Scientist: The target is an EthD domain-containing protein from Pleosporales: MAGGQVIVAYPRKEGYKFNKEYYLSTHMPLAAKHWKKHGMKSYTVTELSADGPYTYSVVIEFESAEGWGAAATDPNTKDVMEDVPNFSSEQPILISGGVISRETV

The starting antibody Fv, with VH and VL each numbered sequentially, is: VH: EVQLVQSGAEVKKPGSSVKVSCKASGGTLSNYFVSWVRQAPGQGLEWMGVINTFFGTANYAQKFQGRVTITADESTSTAYMELSSLRSEDTAVYYCARGDKGKFGGSLAYWGQGTLVTVSS VL: NFMLTQPHSVSESPGKTVTISCTRSSGSILFFYVQWYQQRPGSAPTTVIYEDNKRPSGVPDRFSGSIDSSSNSASLTISGLKTEDEADYYCQSTAFGGIHLVFGGGTKLTVL

This is the structural model for those sequences.
């Protein structure tokens, strides 16, 4: 297995609010602080196309799918999950899985 | 230190609306979450919704969607909850409650004294 | 959505220890903080435990909170019971994202 991946996406709804500065400067560093020991390697934040159903997403890379499993049971993960109202008016979706291929073209 | 002071008791007829106010003193509502929670006589606590005063956006429990409106006026440090199409089952004490900085899980650190709303014909 | 289930009532003698349970119906309790509120008759609720096991200033250390992941539940434990502890106790937790709150049904504690 080439690693694990977690994808978080914030719904687009009329009147949504998203504090990008807080997300980048505070929230994602909070996540990295708690999940680095579980193999969190990197994250990519995207401001999504205005014609789609989501506003912002993050793709988080872990050394393994088991790393996300360990992060998910870490008591400190509650701090990350409960920080969402500080930057988003909308509850996100979270999906995860094992990486089956990673290619450069 | 911060105190939440709510408007006085109300008696309402079925089908009308009520608007309850919640004013912060010794502190502010700006950049806080303010929830509204009700308690019918002899019953438990029931969360109705919240306003995020960072954004001025509200989220409601599904049961109250379409009947409740939660707002805030930062210039007066006052939050409001309006419940429409009242029925006898809406008879309850209505509380406002504010979160606290650096606390998670929707912790409600400060509570108003409660406002009794009685719905009777 | 999810529910938090509490016993309807508990009773115990002064000086003894009582434990009040709070079981979450869906979603792992390990993802979601639990708060506990005390409500005396005629009064607004006050926080006795936040973030699973933390006490606000002024709450005595005989109040404690704990989490049991195997039963997907939280517990409020009150040791050295005093007559002034007689009250209703509510647990509260959140849905994913921390926006929507849910209260347990409440537990009436009687100190005999």
């Amino acid at each position: 297995m080439a690693g694990g991946q977690v994808i978080v996406a914030y719904p687009r709804k009329e009147g949504y609010k998203f504090n990008k500065e807080y997300y980048l400067s505070t929230h994602m560093p909070l996540a990295a602080k708690h999940w680095k020991k579980h193999g969190m390697k990197s994250y990519t934040v995207t401001e999504l196309s205005a014609d789609g159903p989501y506003t912002y997403s993050v793709v988080i890379e872990f050394e393994s799918a088991e790393g996300w499993g360990a992060a998910a049971t870490d008591p400190n993960t509650k701090d990350v999950m409960e920080d969402v109202p500080n930057f988003s008016s909308e509850q996100p979706i979270l999906i995860s899985g094992g990486v089956i291929s990673r290619e450069t073209v | 230190e911060v105190q939440l002071v709510q408007s006085g008791a109300e008696v309402k007829k079925p089908g009308s609306s009520v608007k309850v106010s919640c004013k912060a003193s010794g502190g502010t509502l700006s950049n806080y979450f303010v929830s509204w929670v009700r308690q019918a006589p002899g019953q438990g606590l029931e969360w109705m919704g919240v306003i995020n005063t960072f954004f001025g956006t509200a989220n409601y429990a599904q049961k109250f969607q379409g009947r409740v409106t939660i707002t805030a006026d930062e210039s007066t440090s006052t939050a409001y909850m309006e419940l429409s199409s009242l029925r006898s089952e809406d008879t309850a004490v209505y509380y406002c409650a504010r979160g606290d900085k650096g606390k998670f899980g929707g912790s409600l650190a400060y509570w108003g004294q409660g406002t009794l709303v009685t719905v009777s014909s | 959505n999810f529910m938090l289930t509490q016993p309807h009532s508990v009773s115990e003698s002064p000086g003894k220890t009582v434990t009040i349970s709070c079981t979450r119906s869906s979603g792992s309790i390990l993802f979601f903080y639990v708060q506990w509120y005390q409500q005396r008759p005629g009064s607004a609720p006050t926080t006795v435990i936040y973030e699973d096991n933390k006490r606000p200033s002024g709450v005595p250390d005989r109040f404690s909170g704990s989490i049991d992941s195997s039963s997907n539940s939280a517990s409020l434990t009150i040791s050295g019971l005093k007559t002034e502890d007689e009250a209703d106790y509510y647990c509260q937790s959140t849905a994913f994202g921390g926006i929507h709150l849910v209260f347990g049904g409440g537990t009436k504690l009687t100190v005999l």

Colleague: Every structure and every effect on binding here is a computed prediction, not a measurement.

Scientist: VL Phe31 in CDR-L1 lies against target Ala72, Thr77 and Met81, and VL Phe32 makes a backbone hydrogen bond to target Lys78. Would the antibody bind better or worse after VL F31L+F32L?

Colleague: Neither, it is predicted to be similar, so the starting design remains the current lead. VL Leu31 loses target Met81, and VL Leu32 trades the bond for contact with target Glu82. Neither ring seems essential.

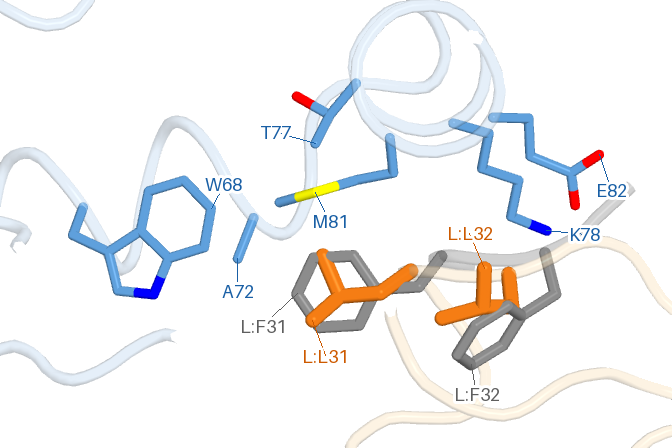
VL F31L+F32L near target Ala72, Lys78 and Glu82, with old side chains gray, new ones orange and target residues blue. Dashes in these pictures mark polar contacts in a single prediction; the text counts only contacts that most of the models share.

Scientist: VL Ile99 in CDR-L3 touches target Pro85, Glu90 and Gln91. Tell me whether VL F31L+F32L+I99L leaves binding better or worse than the current lead's.

Colleague: Neither; predicted binding looks about equal, and the lead stays. VL Leu99 keeps only target Pro85, suggesting the other contacts there add little.

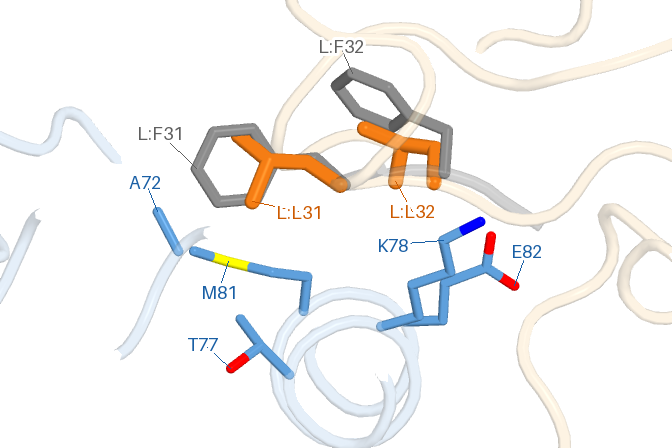
VL F31L+F32L beside target Ala72, Thr77, Lys78, Met81 and Glu82.

Scientist: In CDR-H3, VH Gly99 has no stable contact and VH Gly105 grazes target Glu82. VL Phe96 nestles against target Met81, Pro92 and Leu94, with a backbone bond to Gln91. Is VH G99D+G105S + VL F96I neutral for binding?

Colleague: No, it's predicted to be detrimental. The mutant cannot be placed reliably on the target. Losing a ring from that hydrophobic patch could be responsible, but so could replacing the flexible glycines.

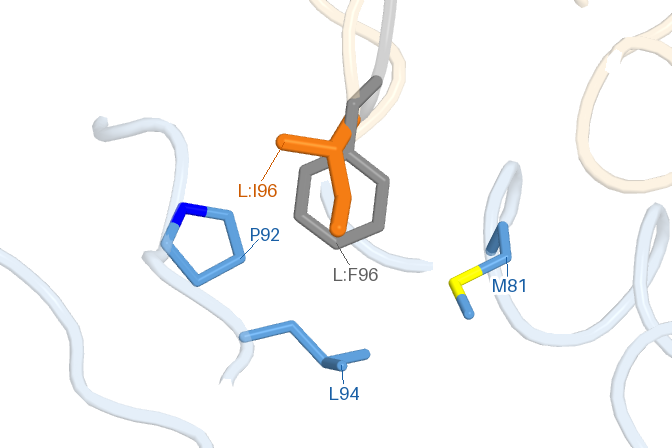
VL F96I with target Met81, Pro92 and Leu94.

Scientist: VL Leu101 makes no lasting target contact. Will changing it alongside two earlier changes, as VH G105S + VL I99L+L101F, let the antibody engage more strongly?

Colleague: Yes, much more strongly in the prediction, and this becomes the current lead. VL Leu99 touches target Pro85 and Ser89, VH Ser105 still grazes target Glu82, and VL Phe101 stays off the target. Nearby, VH Phe104 gains target Pro85 and a backbone bond to Asn86, while VH Gly106 gains a backbone bond to target Glu82. VH Asn52 loses its bond to target Pro85. CDR-H3 may be seated better, though no single change can take the credit.

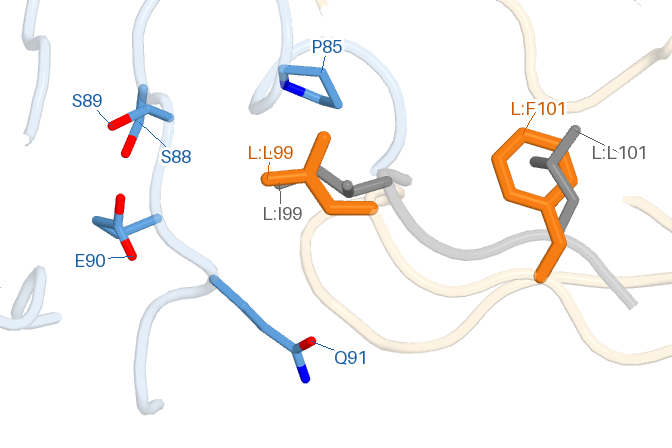
VL I99L+L101F with target Pro85, Ser89 and Gln91.

Scientist: VH Phe33 in CDR-H1 rests on target Pro85, and VL Leu30 on target Thr73. Would VH F33Y + VL L30A be worth keeping?

Colleague: No, predicted binding declines sharply, with no dependable binding arrangement. The added hydroxyl may suit the proline contact poorly, or alanine may be too short to cover the threonine.

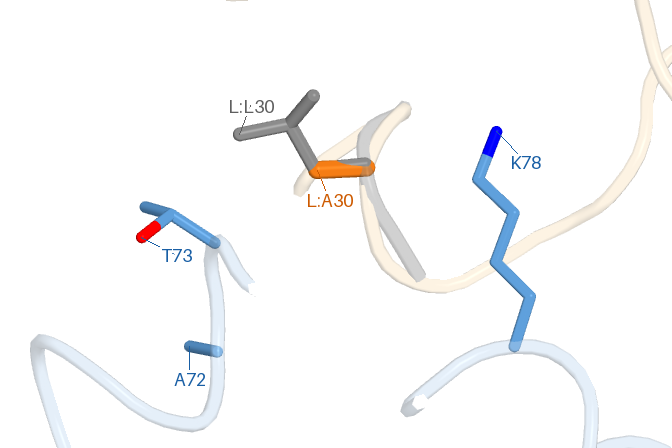
VL L30A near target Ala72, Thr73 and Lys78.

Scientist: VL Phe31 now touches target Trp68, Ala72, Thr77 and Met81, while VL Ala95 in CDR-L3 brushes target Gln91. True or false: relative to the current lead, VL F31L+A95D would favor binding.

Colleague: True, as modelled, and both changes carry forward. VL Asp95 hydrogen-bonds to target Gln91, while VL Leu31 retains only target Ala72. A carboxylate suits glutamine's amide, making that bond the likelier cause, although it isn't tested alone.

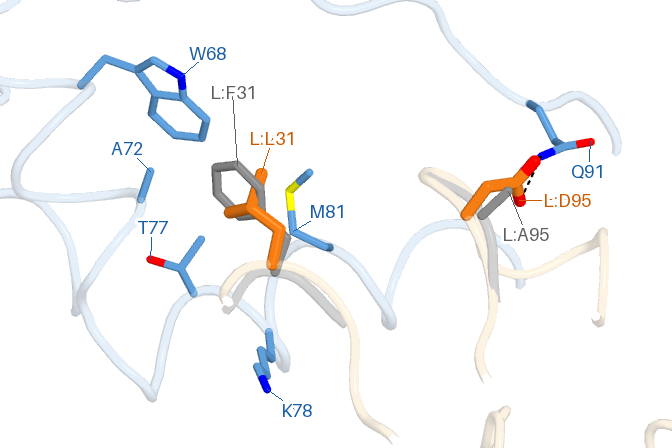
VL F31L+A95D with target Trp68, Ala72, Met81 and Gln91.

Scientist: VH Phe55 in CDR-H2 contacts target Lys17, Phe87, Ser88 and Ser89. VL Phe96 covers target Val8, Met81, Pro92 and Leu94. Would binding be better or worse after VH F55S + VL F96W?

Colleague: Far worse, by the prediction. VH Ser55 only skims target Lys17, and VL Trp96 loses target Val8. The backbone bonds from VL Ile29 and Phe32 to target Lys78 also go. Serine probably sacrifices too much packing, and tryptophan may be too bulky.

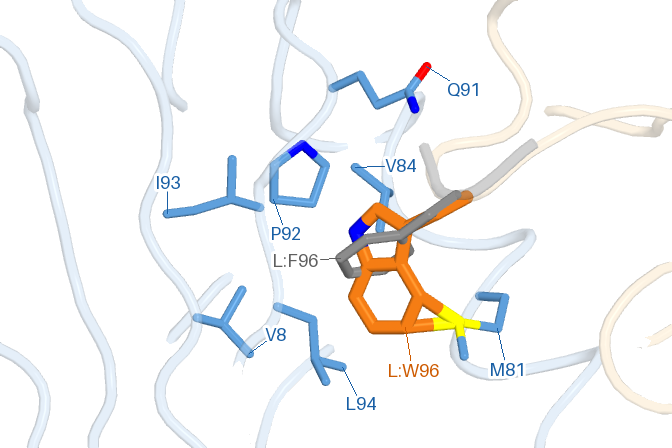
VL F96W among target Val8, Met81, Pro92 and Leu94.

Scientist: VH Gly102 has no regular target partner, and VL Phe32 has its backbone bond to target Lys78. Tell me whether VH G102R + VL F32L leaves binding better or worse.

Colleague: Neither; computed binding is about equal, so the current lead stands. VH Arg102 finds no partner either, and VL Leu32 keeps the bond, which apparently needs no ring.

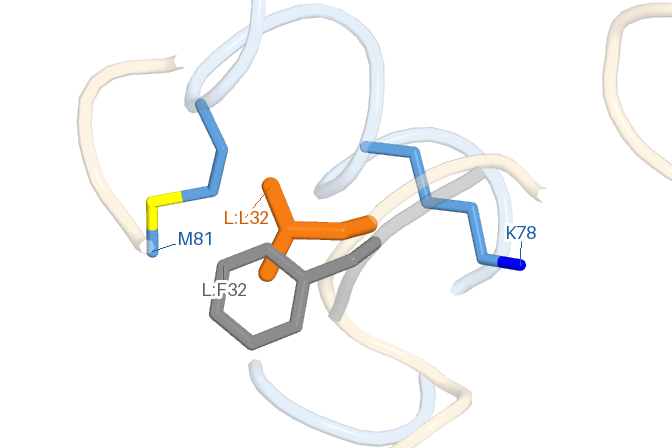
VL F32L beside target Lys78 and Met81.

Scientist: VH Asn59 lightly contacts target Ser89, and VL Leu30 sits against target Thr73. Is VH N59H + VL L30I neutral as far as binding goes?

Colleague: No, it's predicted to be strongly detrimental. VH His59 bonds to the backbone of target Ser89 and VL Ile30 still meets target Thr73, but both CDR-L1 backbone bonds to target Lys78 disappear. Isoleucine branches close to the backbone and may shift that loop.

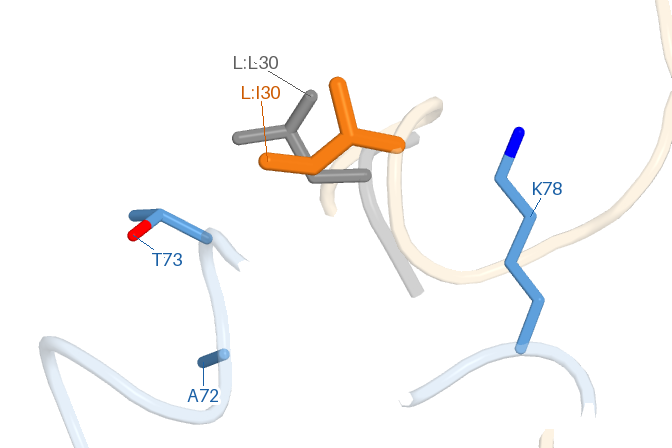
VL L30I with target Ala72, Thr73 and Lys78.

Scientist: VH Asn31 has no stable contact, VH Phe33 touches target Pro85, and VL Phe32 bonds to target Lys78. Will VH N31G+F33A + VL F32L let the antibody engage more strongly?

Colleague: No, far less strongly, as modelled. VL Leu32 keeps its bond, but VH Ala33 loses the proline and VH Phe104 loses target Glu82. Aromatic rings fit well against proline, so removing VH Phe33 is my main suspect.

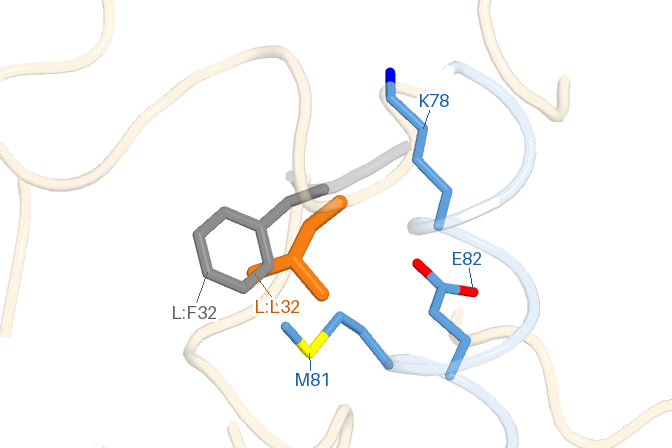
VL F32L near target Lys78, Met81 and Glu82.

Scientist: VH Lys103 grazes target Asp83 and Asn86. VL Tyr33 lies across target Lys78, Asp79 and Glu82, hydrogen-bonding to that aspartate. If VH K103M + VL Y33K were adopted, would it be worth keeping?

Colleague: No, binding is expected to decline. VL Lys33 forms salt bridges with target Asp79 and Glu82, and VH Met103 meets target Tyr22 and Asn86. Those gains don't explain the decline; perhaps a flexible lysine cannot replace the ring's broad surface.

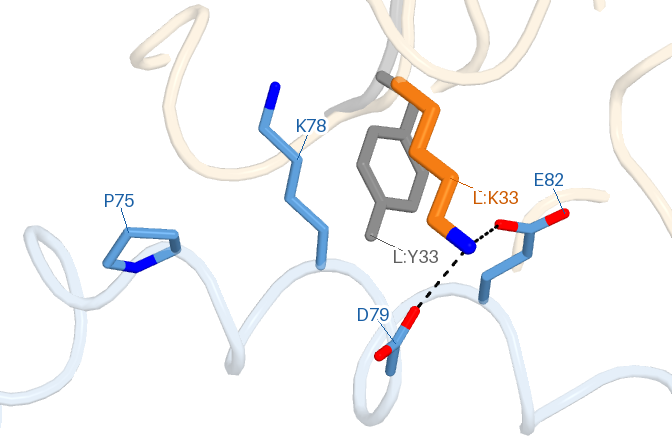
VL Y33K with target Lys78, Asp79 and Glu82.

Scientist: VH Phe104 contacts target Glu82 and Pro85 and bonds to Asn86, while VL Phe32 bonds to target Lys78. True or false: VH F104I + VL F32D would favor binding.

Colleague: False; it is predicted to disfavor binding heavily. The mutant's placement is too uncertain to read contacts from. Isoleucine may fill the ring's space poorly, or aspartate may be repelled by target Asp79 and Glu82.

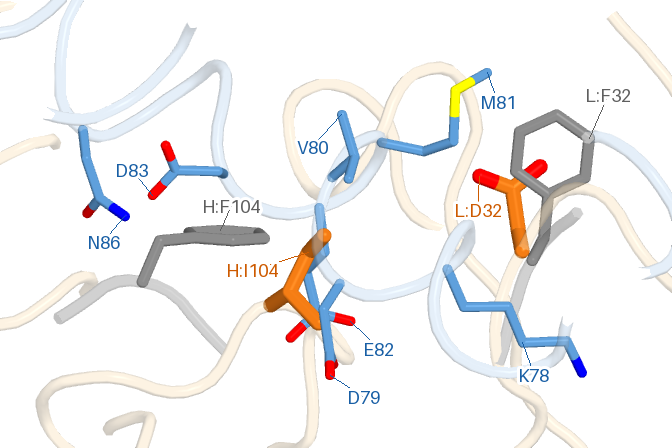
VH F104I + VL F32D laid onto the earlier design's pose, with target Lys78, Asp79, Glu82 and Asn86.

Scientist: VH Gly56 makes no lasting contact, and VL Leu31 touches target Ala72. Better or worse binding after VH G56D + VL L31G?

Colleague: Much worse, the prediction says. VH Asp56 gains nothing, VL Gly31 only brushes target Ala72, Lys78 and Met81, and both CDR-L1 backbone bonds to that lysine vanish. Glycine may loosen a loop that either leucine or phenylalanine supports.

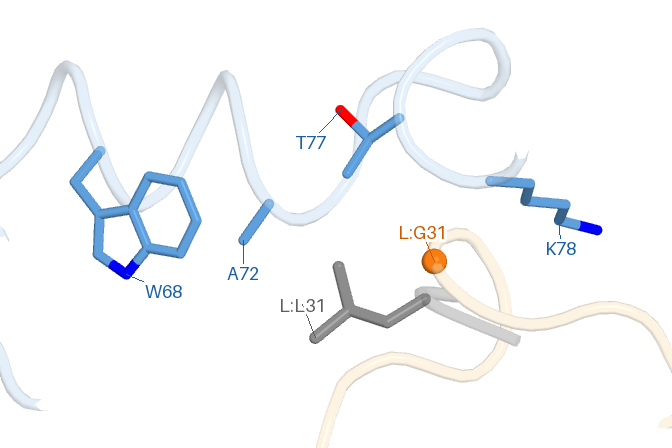
VL L31G near target Trp68, Ala72, Thr77 and Lys78.

Scientist: VH Thr57 rests against target Ser89, which VH Asn59 just reaches. Tell me whether VH T57D+N59G leaves binding better or worse than the current lead's.

Colleague: Predicted binding is far worse. VH Asp57 forms a salt bridge with target Lys17, and VH Phe55 adds a backbone bond to it, but both changed positions lose target Ser89. That loss or a floppier CDR-H2 might matter; the contacts don't settle it.

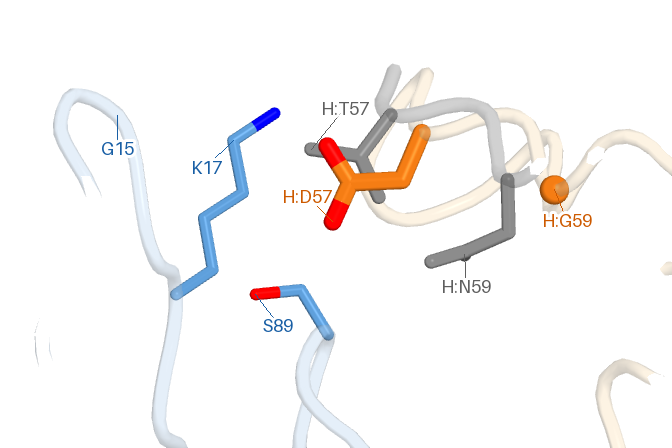
VH T57D+N59G with target Gly15, Lys17 and Ser89.

Scientist: VH Ala58 and Asp100 have no consistent target contacts, unlike VL Phe32 with its bond to target Lys78. Is VH A58T+D100Y + VL F32L neutral?

Colleague: No, it's computed to be highly detrimental. VL Leu32 now only skims target Lys78 and Met81, and VH Gly106 loses its bond to target Glu82. Since VL F32L is tolerated in other mutants, I suspect the VH changes, perhaps through altered loop shape.

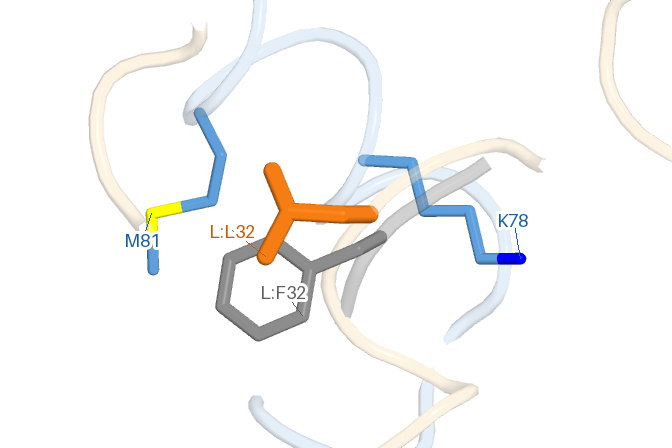
VL F32L alongside target Lys78 and Met81.

Scientist: VH Asn31 and Gly102 also lack steady target partners. Will VH N31G+G102R + VL F32L let the antibody engage more strongly?

Colleague: No, about as strongly in the prediction, and the current lead is unchanged. VL Leu32 keeps its bond to target Lys78. The VH Gly106 bond goes again, so it seems dispensable. Tolerance of VH N31G here also strengthens the earlier case against VH F33A.

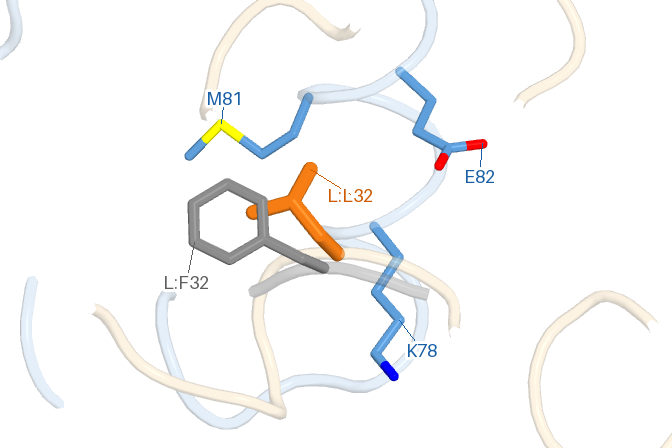
VL F32L with target Lys78, Met81 and Glu82.

Scientist: VH Phe104 meets target Glu82, Pro85 and Asn86, VL Leu30 meets target Thr73, and VL Tyr33 spans target Lys78, Asp79 and Glu82. Would VH F104Y + VL L30S+Y33T be worth keeping?

Colleague: No, modelled binding declines steeply. VH Tyr104 retains only target Pro85, and VL Ser30 makes just glancing contacts. VL Thr33 gains hydrogen bonds to target Glu82 but loses Asp79. The new polar contacts probably cannot repay the lost packing.

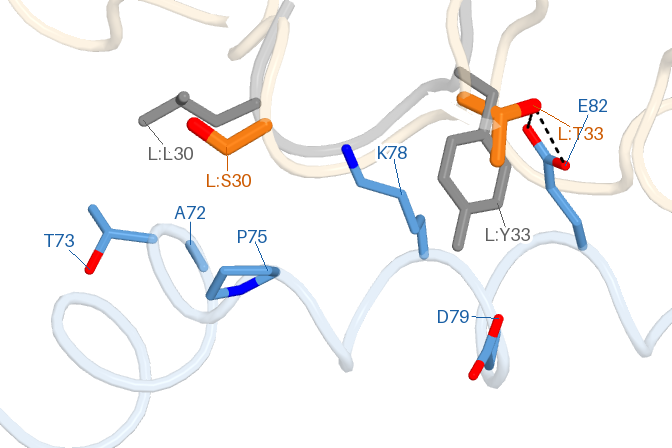
VL L30S+Y33T near target Thr73, Lys78, Asp79 and Glu82.

Scientist: Which design comes out best overall?

Colleague: The one carrying VH G105S + VL F31L+A95D+I99L+L101F. It is predicted to bind far better than the start, with a confidently modelled interface: VH: EVQLVQSGAEVKKPGSSVKVSCKASGGTLSNYFVSWVRQAPGQGLEWMGVINTFFGTANYAQKFQGRVTITADESTSTAYMELSSLRSEDTAVYYCARGDKGKFSGSLAYWGQGTLVTVSS VL: NFMLTQPHSVSESPGKTVTISCTRSSGSILLFYVQWYQQRPGSAPTTVIYEDNKRPSGVPDRFSGSIDSSSNSASLTISGLKTEDEADYYCQSTDFGGLHFVFGGGTKLTVL

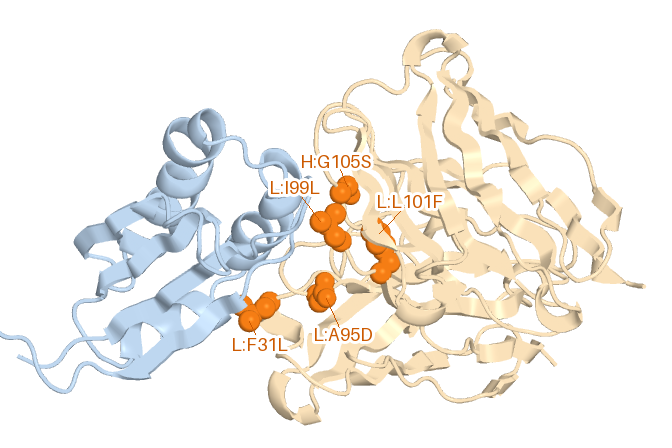
The whole final complex, with the target pale blue, the antibody pale orange and side chains that differ from the start as orange spheres.

Scientist: What does this target want from a binder?

Colleague: The predictions favor phenylalanines at VH 33 and 104 around target Pro85, at VH 55 against target Lys17 and Phe87, and at VL 96 on the target's Val8, Met81, Pro92 and Leu94 patch. Leucines suit VL 30, 31 and 99. The favored polar partners are VL Tyr33 for target Asp79, VL Asp52 for a salt bridge to target Lys78, and VL Asp95 for target Gln91.

They also favor preserving loop shape, particularly where the CDR-L1 backbone meets target Lys78. Leucine at VL 32 and arginine at VH 102 can be tolerated. Because the changes come in groups, individual blame is inferred, but the predictions argue against shrinking or enlarging the key aromatics, putting very small residues at VL 30 or 31, or giving up packing for extra salt bridges and hydrogen bonds.